Shaping a minibinder against a PhnB-like protein

The target is a PhnB-like domain-containing protein, and the chain used here may be just one domain of it. Its site combines a helical face rich in methionine and aromatic side chains with neighbouring strands and loops.

Target sequence: MSNKLFPCLWFDGKAKEAATFYCSIFKNSKIISENPITVIFELNETKFMALNGGPEYKFSPANSYVITCENQDEIDHYWSKLSEGGKPGKCGWLDDKYGISWQIVPSILGKLMNNPETAPKVMYAFMQMSKFDIQQLEEAAKS

The starting design is a helical minibinder of 65 residues: SKEEILMEIPELIPKVYAKLRKKGYDEETSVIVILALAKYGMDYALDNPEAFEEFKKFLKKLISQ

In silico complex, binder last:
């Protein structure tokens, strides 16, 4: 038995558009219910509410969502879709077109950082990146 | 200069990673921490010399604890 906890995301009239956008990107997702003010949806089994609250509140990178990716195809998919109309950032960060911040992270990065002899080279490589490139990170780890 | 900062960040932040791992934090947690530090360094400290000096002090403190 547990208390329900879920994010409620504030939008200026675009709650349905936003929920539909995210559901088109995450495979295990669905719209659960909606009315003109709210949309309840799931992304990878996590419940969200999108709320049409008006123009007063804005998102910031003080909150972010992390997607851990197993391969380059997953990175490319989330990066291209989430950054559409948004602001690509550095080091795997991006702000989407609604201003929500995401981190698109390769699961192998921790392993590549475990070797202190090559970790500085791996970091030098990824600090030059916006979208992560696994092959370049692996090559940096071998140099 | 930017060149100096680009050389110093990759020498300091991996030491933070190693410290976190030694303290028992798992790979996923440790990666999220260093990516946040890298984002701050590239987004803010790179173009702000006073902020970079404070950032370096912060990183060195994390490494020494």
């Amino acid at each position: 038995m547990s208390n329900k906890l879920f994010p409620c995301l504030w939008f200026d009239g675009k709650a349905k558009e936003a929920a539909t956008f995210y559901c088109s990107i995450f495979k295990n997702s669905k719209i659960i219910s909606e009315n003109p003010i709210t949309v309840i949806f799931e992304l990878n089994e996590t419940k969200f509410m999108a709320l049409n609250g008006g123009p007063e509140y804005k998102f910031s990178p003080a909150n972010s969502y992390v997607i851990t990716c197993e391969n380059q195809d997953e990175i490319d998919h989330y990066w291209s879709k989430l950054s559409e109309g948004g602001k690509p950032g550095k080091c795997g960060w991006l702000d989407d077109k609604y201003g929500i911040s995401w981190q698109i992270v390769p699961s192998i990065l921790g392993k590549l950082m475990n070797n202190p002899e090559t970790a500085p080279k791996v970091m030098y490589a990824f600090m030059q990146m916006s979208k992560f490139d696994i092959q370049q990170l692996e090559e940096a780890a071998k140099s | 200069s930017k060149e100096e900062i680009l050389m110093e960040i990759p020498e300091l932040i991996p030491k933070v990673y190693a410290k976190l791992r030694k303290k028992g934090y798992d790979e996923e947690t440790s990666v999220i921490v260093i990516l946040a530090l890298a984002k701050y360094g590239m987004d803010y400290a790179l173009d702000n010399p006073e902020a970079f000096e404070e950032f370096k002090k912060f990183l060195k403190k994390l490494i020494s604890q």

All structures and outcomes here are computed, and none comes from an experiment. Each variant is compared with the working design, the best so far. Residues named with numbers up to 60 belong to the binder, and those from 61 onward to the target.

Is complex formation favoured or disfavoured by E3K? Prediction: Neither; it is about the same. This helix 1 position makes no steady target contact as glutamate or lysine, which may be why reversing its charge matters little. Glu3 stays.

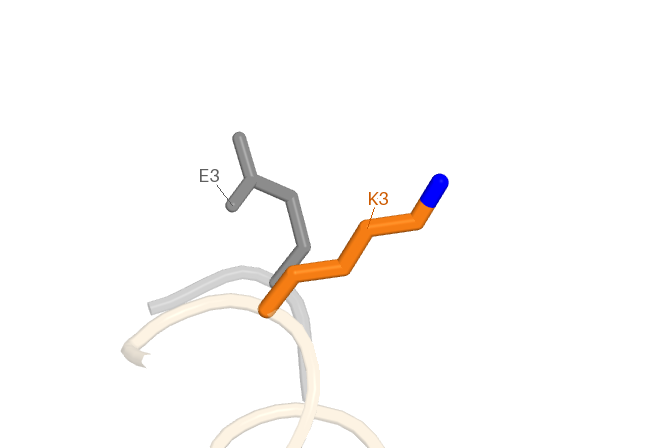
E3K, with no target residue near enough to draw; close-ups show old side chains in gray, new ones in orange and target residues in blue. Throughout, dashed lines are the polar contacts of just the one model drawn; only those that persist from model to model count as bonds in the text.

Do I13E, I34Q and K39R together strengthen, weaken or preserve binding? Prediction: They weaken it greatly. Beforehand, the binder's Ile13, Ile34 and Lys39 rest against the target's Met123, Met113 and Trp93, respectively. Afterward, the binder cannot be placed reliably. Polar groups beside methionines plausibly cost hydrophobic packing, but no single substitution can be blamed.

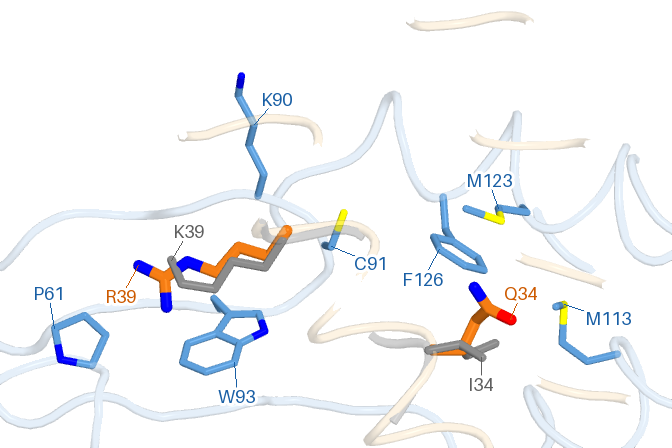
K39R and I34Q, with target residues including Trp93, Met113 and Met123.

Does Y17W make this a weaker binder? Prediction: Not weaker; stronger, in fact. Tyr17, in helix 1, touches the target's Gly110, Met113 and Asn114, hydrogen bonding to Asn114 and the Gly110 backbone. Tryptophan instead bonds to the Met113 backbone and lies against Met113 and Met123. Its larger ring seems to suit these flexible, nonpolar side chains while still offering a hydrogen bond donor. Y17W enters the working design.

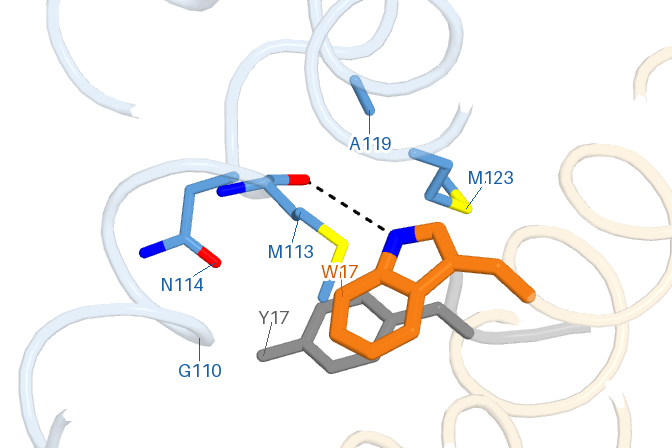
Y17W, with the target's Gly110, Met113, Asn114 and Met123.

Do I32L, D43E and K60R favour or disfavour the complex? Prediction: They favour it. In helix 2, position 32 shifts from the target's Val66 to Val105, and the binder's Ile34 gains contact with Phe126. Glu43 keeps aspartate's contacts with Gly89 and Lys90, including the hydrogen bond to the Lys90 backbone. Position 60, in helix 3, has no steady contact either way. The credit cannot be divided here, and all three are carried forward.

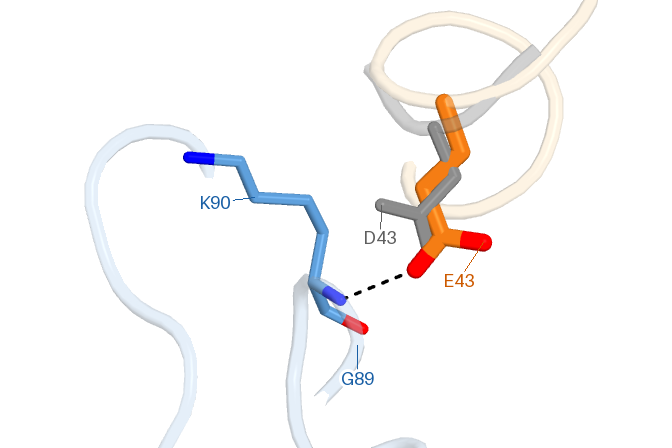
D43E, with the target's Gly89 and Lys90.

Does K39Q strengthen, weaken or preserve binding? Prediction: It weakens it. The binder's Lys39 lies against the target's Trp93. Glutamine touches Lys90 and Cys91 as well, while Glu43 loses Gly89. Lysine's long, positively charged side chain may suit the aromatic ring better than an amide does, so it stays.

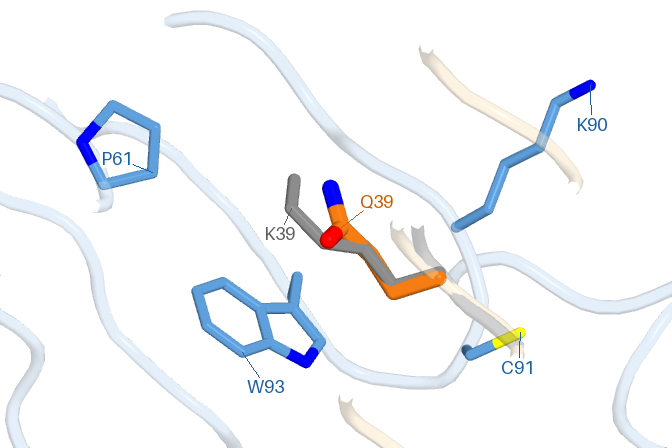
K39Q, with the target's Pro61, Lys90, Cys91 and Trp93.

Do P10A, W17Y and E43N make a weaker binder? Prediction: Yes, a much weaker one. Position 10 keeps the target's Tyr124 but trades Met127 for Met123. Tyr17 returns to its earlier contacts, and Asn43 only grazes Lys90, without the backbone hydrogen bond. Giving up tryptophan probably contributes, given the earlier comparison, and the loss at 43 may add to it. The working design stands.

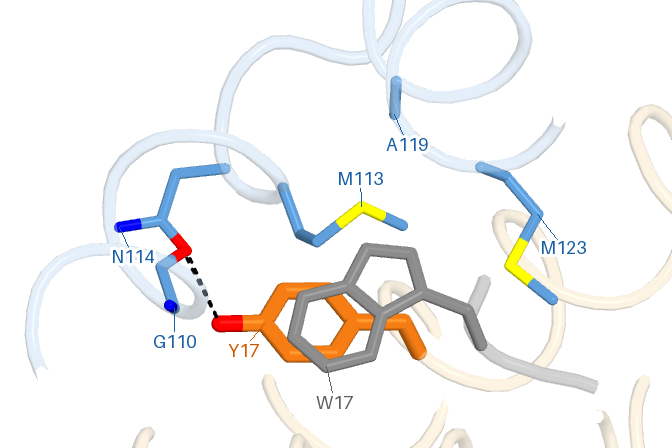
W17Y, with the target's Gly110, Met113, Asn114 and Met123.

Is complex formation favoured or disfavoured by W17F, E27Y and K39R? Prediction: Strongly disfavoured. Phe17 keeps the target's Met113 but loses Met123, and its ring cannot donate the backbone hydrogen bond. Tyr27, in helix 2, adds Lys111 to its Gly110 contact, and Arg39 stays on Trp93. Position 17 is a plausible culprit, though it is not isolated. None is kept.

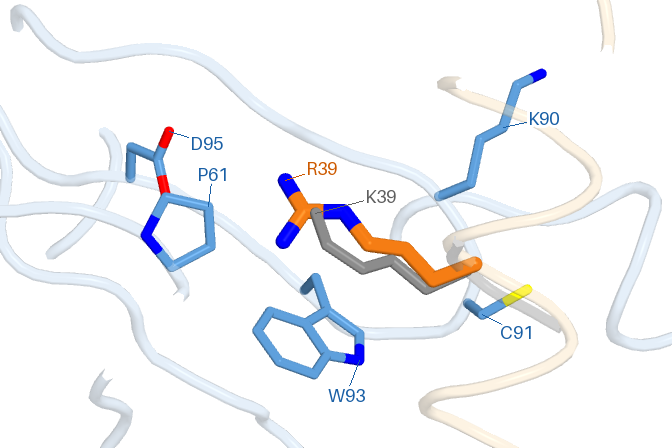
K39R, with target residues including Lys90, Trp93 and Asp95.

Do P10A and A38G strengthen, weaken or preserve binding? Prediction: They strengthen it. Ala10 retains proline's contacts with the target's Tyr124 and Met127. Position 38 lets go of Met127 and just brushes Cys91, while the binder's Ile9 replaces Ile13 against Met127 and Leu32 reaches Val66. Alanine may make helix 1 more regular, or glycine may let helix 2 settle differently. Both join the working design, with their separate effects unknown.

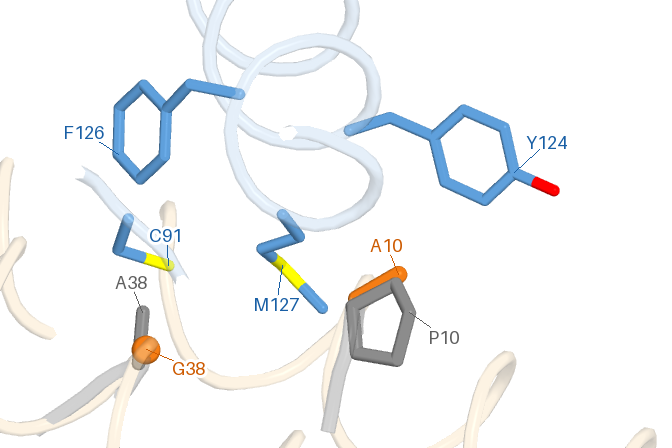
P10A and A38G, with the target's Cys91, Tyr124, Phe126 and Met127.

Do A10R, I13R and P14L make a weaker binder? Prediction: Yes, far weaker. Ala10 and Pro14 normally cover the target's Pro120, Met123, Tyr124 and Met127, with Ile13 lightly touching the methionines. The variant has no dependable bound arrangement, so its contacts cannot be read. Bulk and charge on this largely nonpolar face are a likely cause.

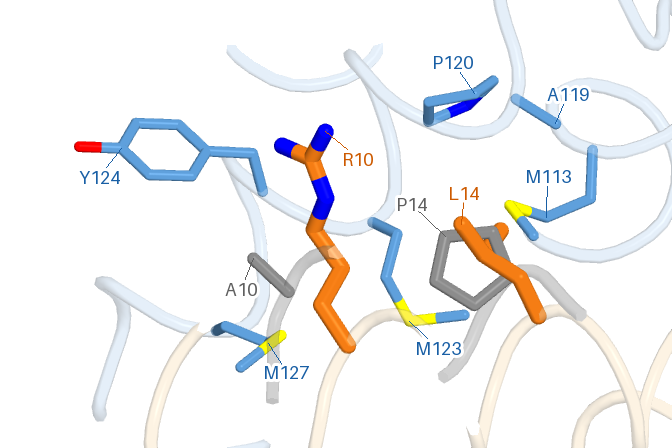
A10R and P14L, with target residues including Pro120, Met123, Tyr124 and Met127.

Is the complex favoured or disfavoured by E43K? Prediction: Strongly disfavoured. Glu43 sits against the target's Gly89 and Lys90, whereas lysine finds no steady partner. It cannot accept a hydrogen bond as a carboxylate does, and Lys90 may repel it. The binder's Met42 also loses Lys90, and Trp17 loses Met123. Glutamate stays.

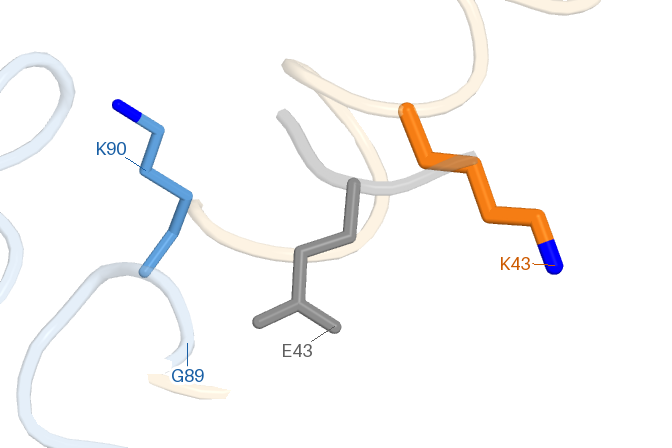
E43K, with the target's Gly89 and Lys90.

Does A36G strengthen, weaken or preserve binding? Prediction: It roughly preserves it. Either residue at this helix 2 position only skims the target's Trp93, so the methyl group seems to contribute little. The binder's Glu27 regains a hydrogen bond to Asn114 without evident benefit, and Ala36 remains.

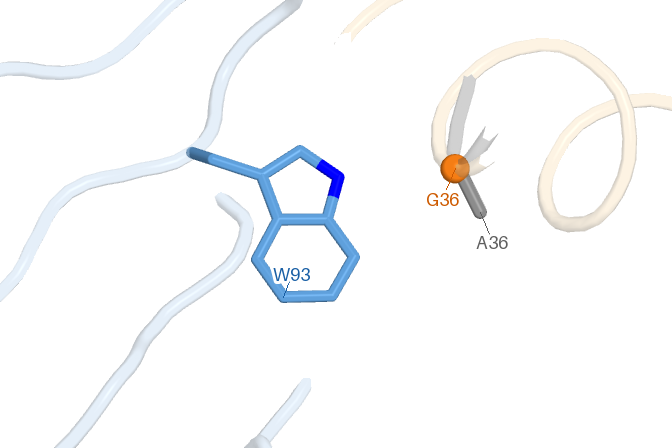
A36G, with the target's Trp93.

Does G41A make a weaker binder? Prediction: Yes, a weaker one. Gly41 has no steady target contact, and alanine makes only a glancing one with Met127. Yet the binder's Trp17 loses Met123 and Glu43 loses Gly89, while Glu3 picks up Tyr124. The added methyl may nudge the binder out of position, so glycine is retained.

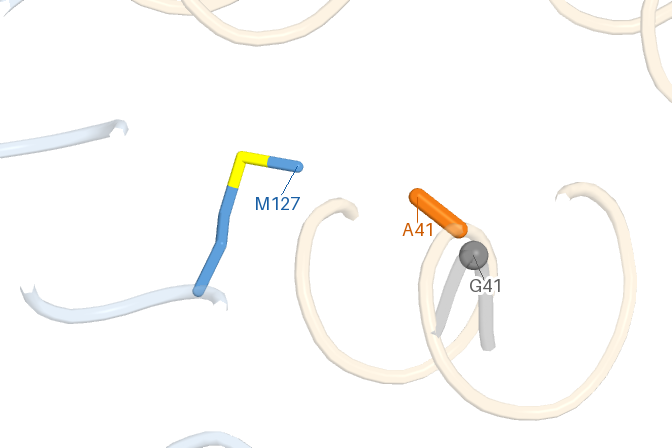
G41A, with the target's Met127.

Is complex formation favoured or disfavoured by K2R? Prediction: Neither; it is essentially unchanged. The substitution keeps a positive charge at the start of helix 1, where neither side chain steadily engages the target. Lys2 stays.

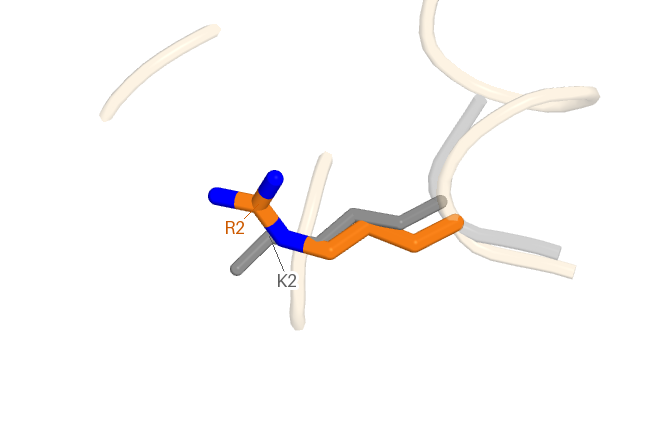
K2R, with no target residue near enough to draw.

Does E43D strengthen, weaken or preserve binding? Prediction: It weakens it greatly. Aspartate has the same charge but hardly reaches the target's Lys90, losing Gly89 and the backbone hydrogen bond. Trp17 again loses Met123. Aspartate does make those Gly89 and Lys90 contacts in the starting design, so the need for glutamate's extra methylene probably depends on how the working design now sits. Glu43 stays.

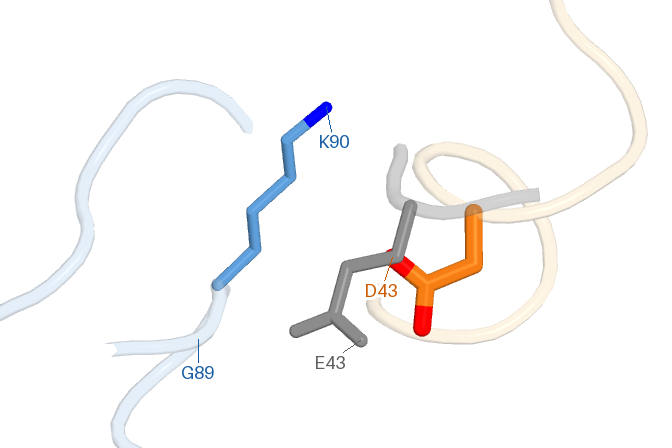
E43D, with the target's Gly89 and Lys90.

Do M7E and P14A make a weaker binder? Prediction: Yes, a weaker one. In helix 1, Glu7 meets the target's Tyr124 more fully than methionine does, and Ala14 keeps proline's contacts with Pro120 and Met123. Apart from Glu43 slipping off Gly89, the contacts offer little explanation. Neither substitution is kept.

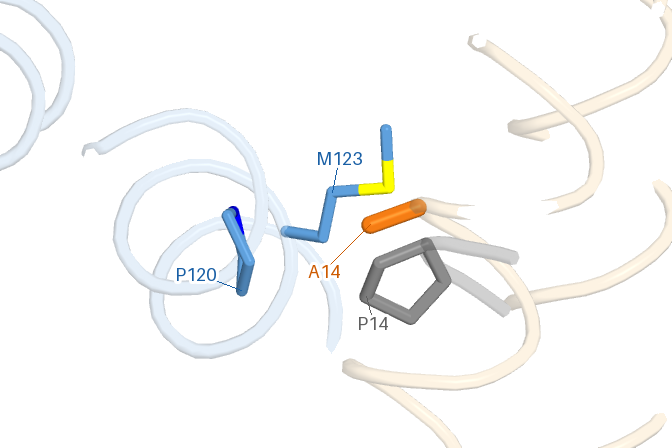
P14A, with the target's Pro120 and Met123.

Do A10V, A36V and G38L favour or disfavour the complex? Prediction: They strongly disfavour it. Val10 and Val36 keep the alanines' contacts, while Leu38 reaches the target's Cys91, Phe126 and Met127. Meanwhile the binder's Leu35 loses Leu109 and Met42 loses Met127. The added bulk may displace existing packing, though no one substitution is isolated.

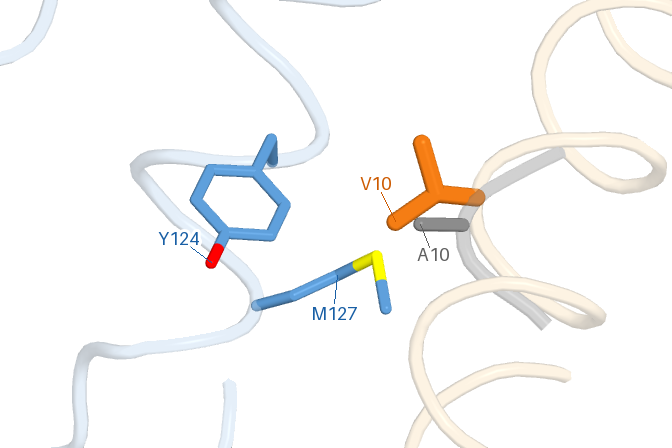
A10V, with the target's Tyr124 and Met127.

The best design overall carries P10A, Y17W, I32L, A38G, D43E and K60R. It is predicted to bind far better than the starting design, with a confidently modelled interface.

Final sequence: SKEEILMEIAELIPKVWAKLRKKGYDEETSVLVILALGKYGMEYALDNPEAFEEFKKFLRKLISQ

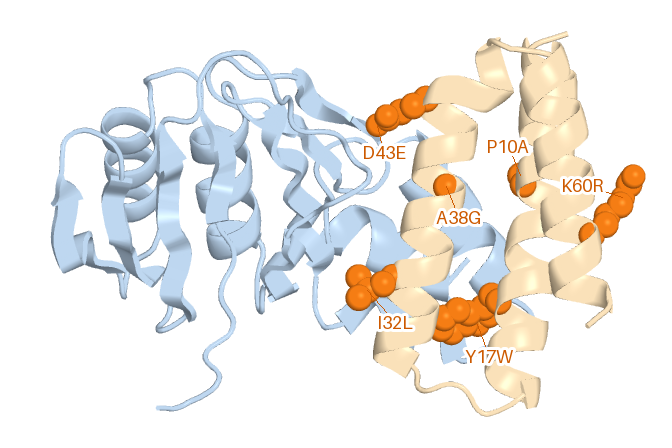
The final complex, with the target in pale blue, the binder in pale orange and side chains that differ from the start as orange spheres.

For this target, the predictions favour a mostly nonpolar face secured by hydrogen bonds to the target's backbone. On binder helix 1, they favour tryptophan at 17 against the target's Met113 and Met123. Compact Ala10 and Pro14, supported by Leu6 and Ile9, cover the target's Pro120, Met123, Tyr124 and Met127.

On binder helix 2, the favoured design uses hydrophobic side chains at 31, 32, 34, 35 and 42, with Leu35 nestled among the target's Val105, Leu109, Phe126 and Phe132. The predictions prefer lysine to glutamine at 39 beside the target's Trp93, and glutamate at 43 reaching the target's Lys90 backbone. They also favour keeping 38 and 41 small.

They disfavour shortening or reversing the charge of Glu43 and, on the evidence of combined substitutions, adding charge or bulk to the nonpolar face. Extra contacts alone are no guide, since several variants gain them and still have weaker predicted binding.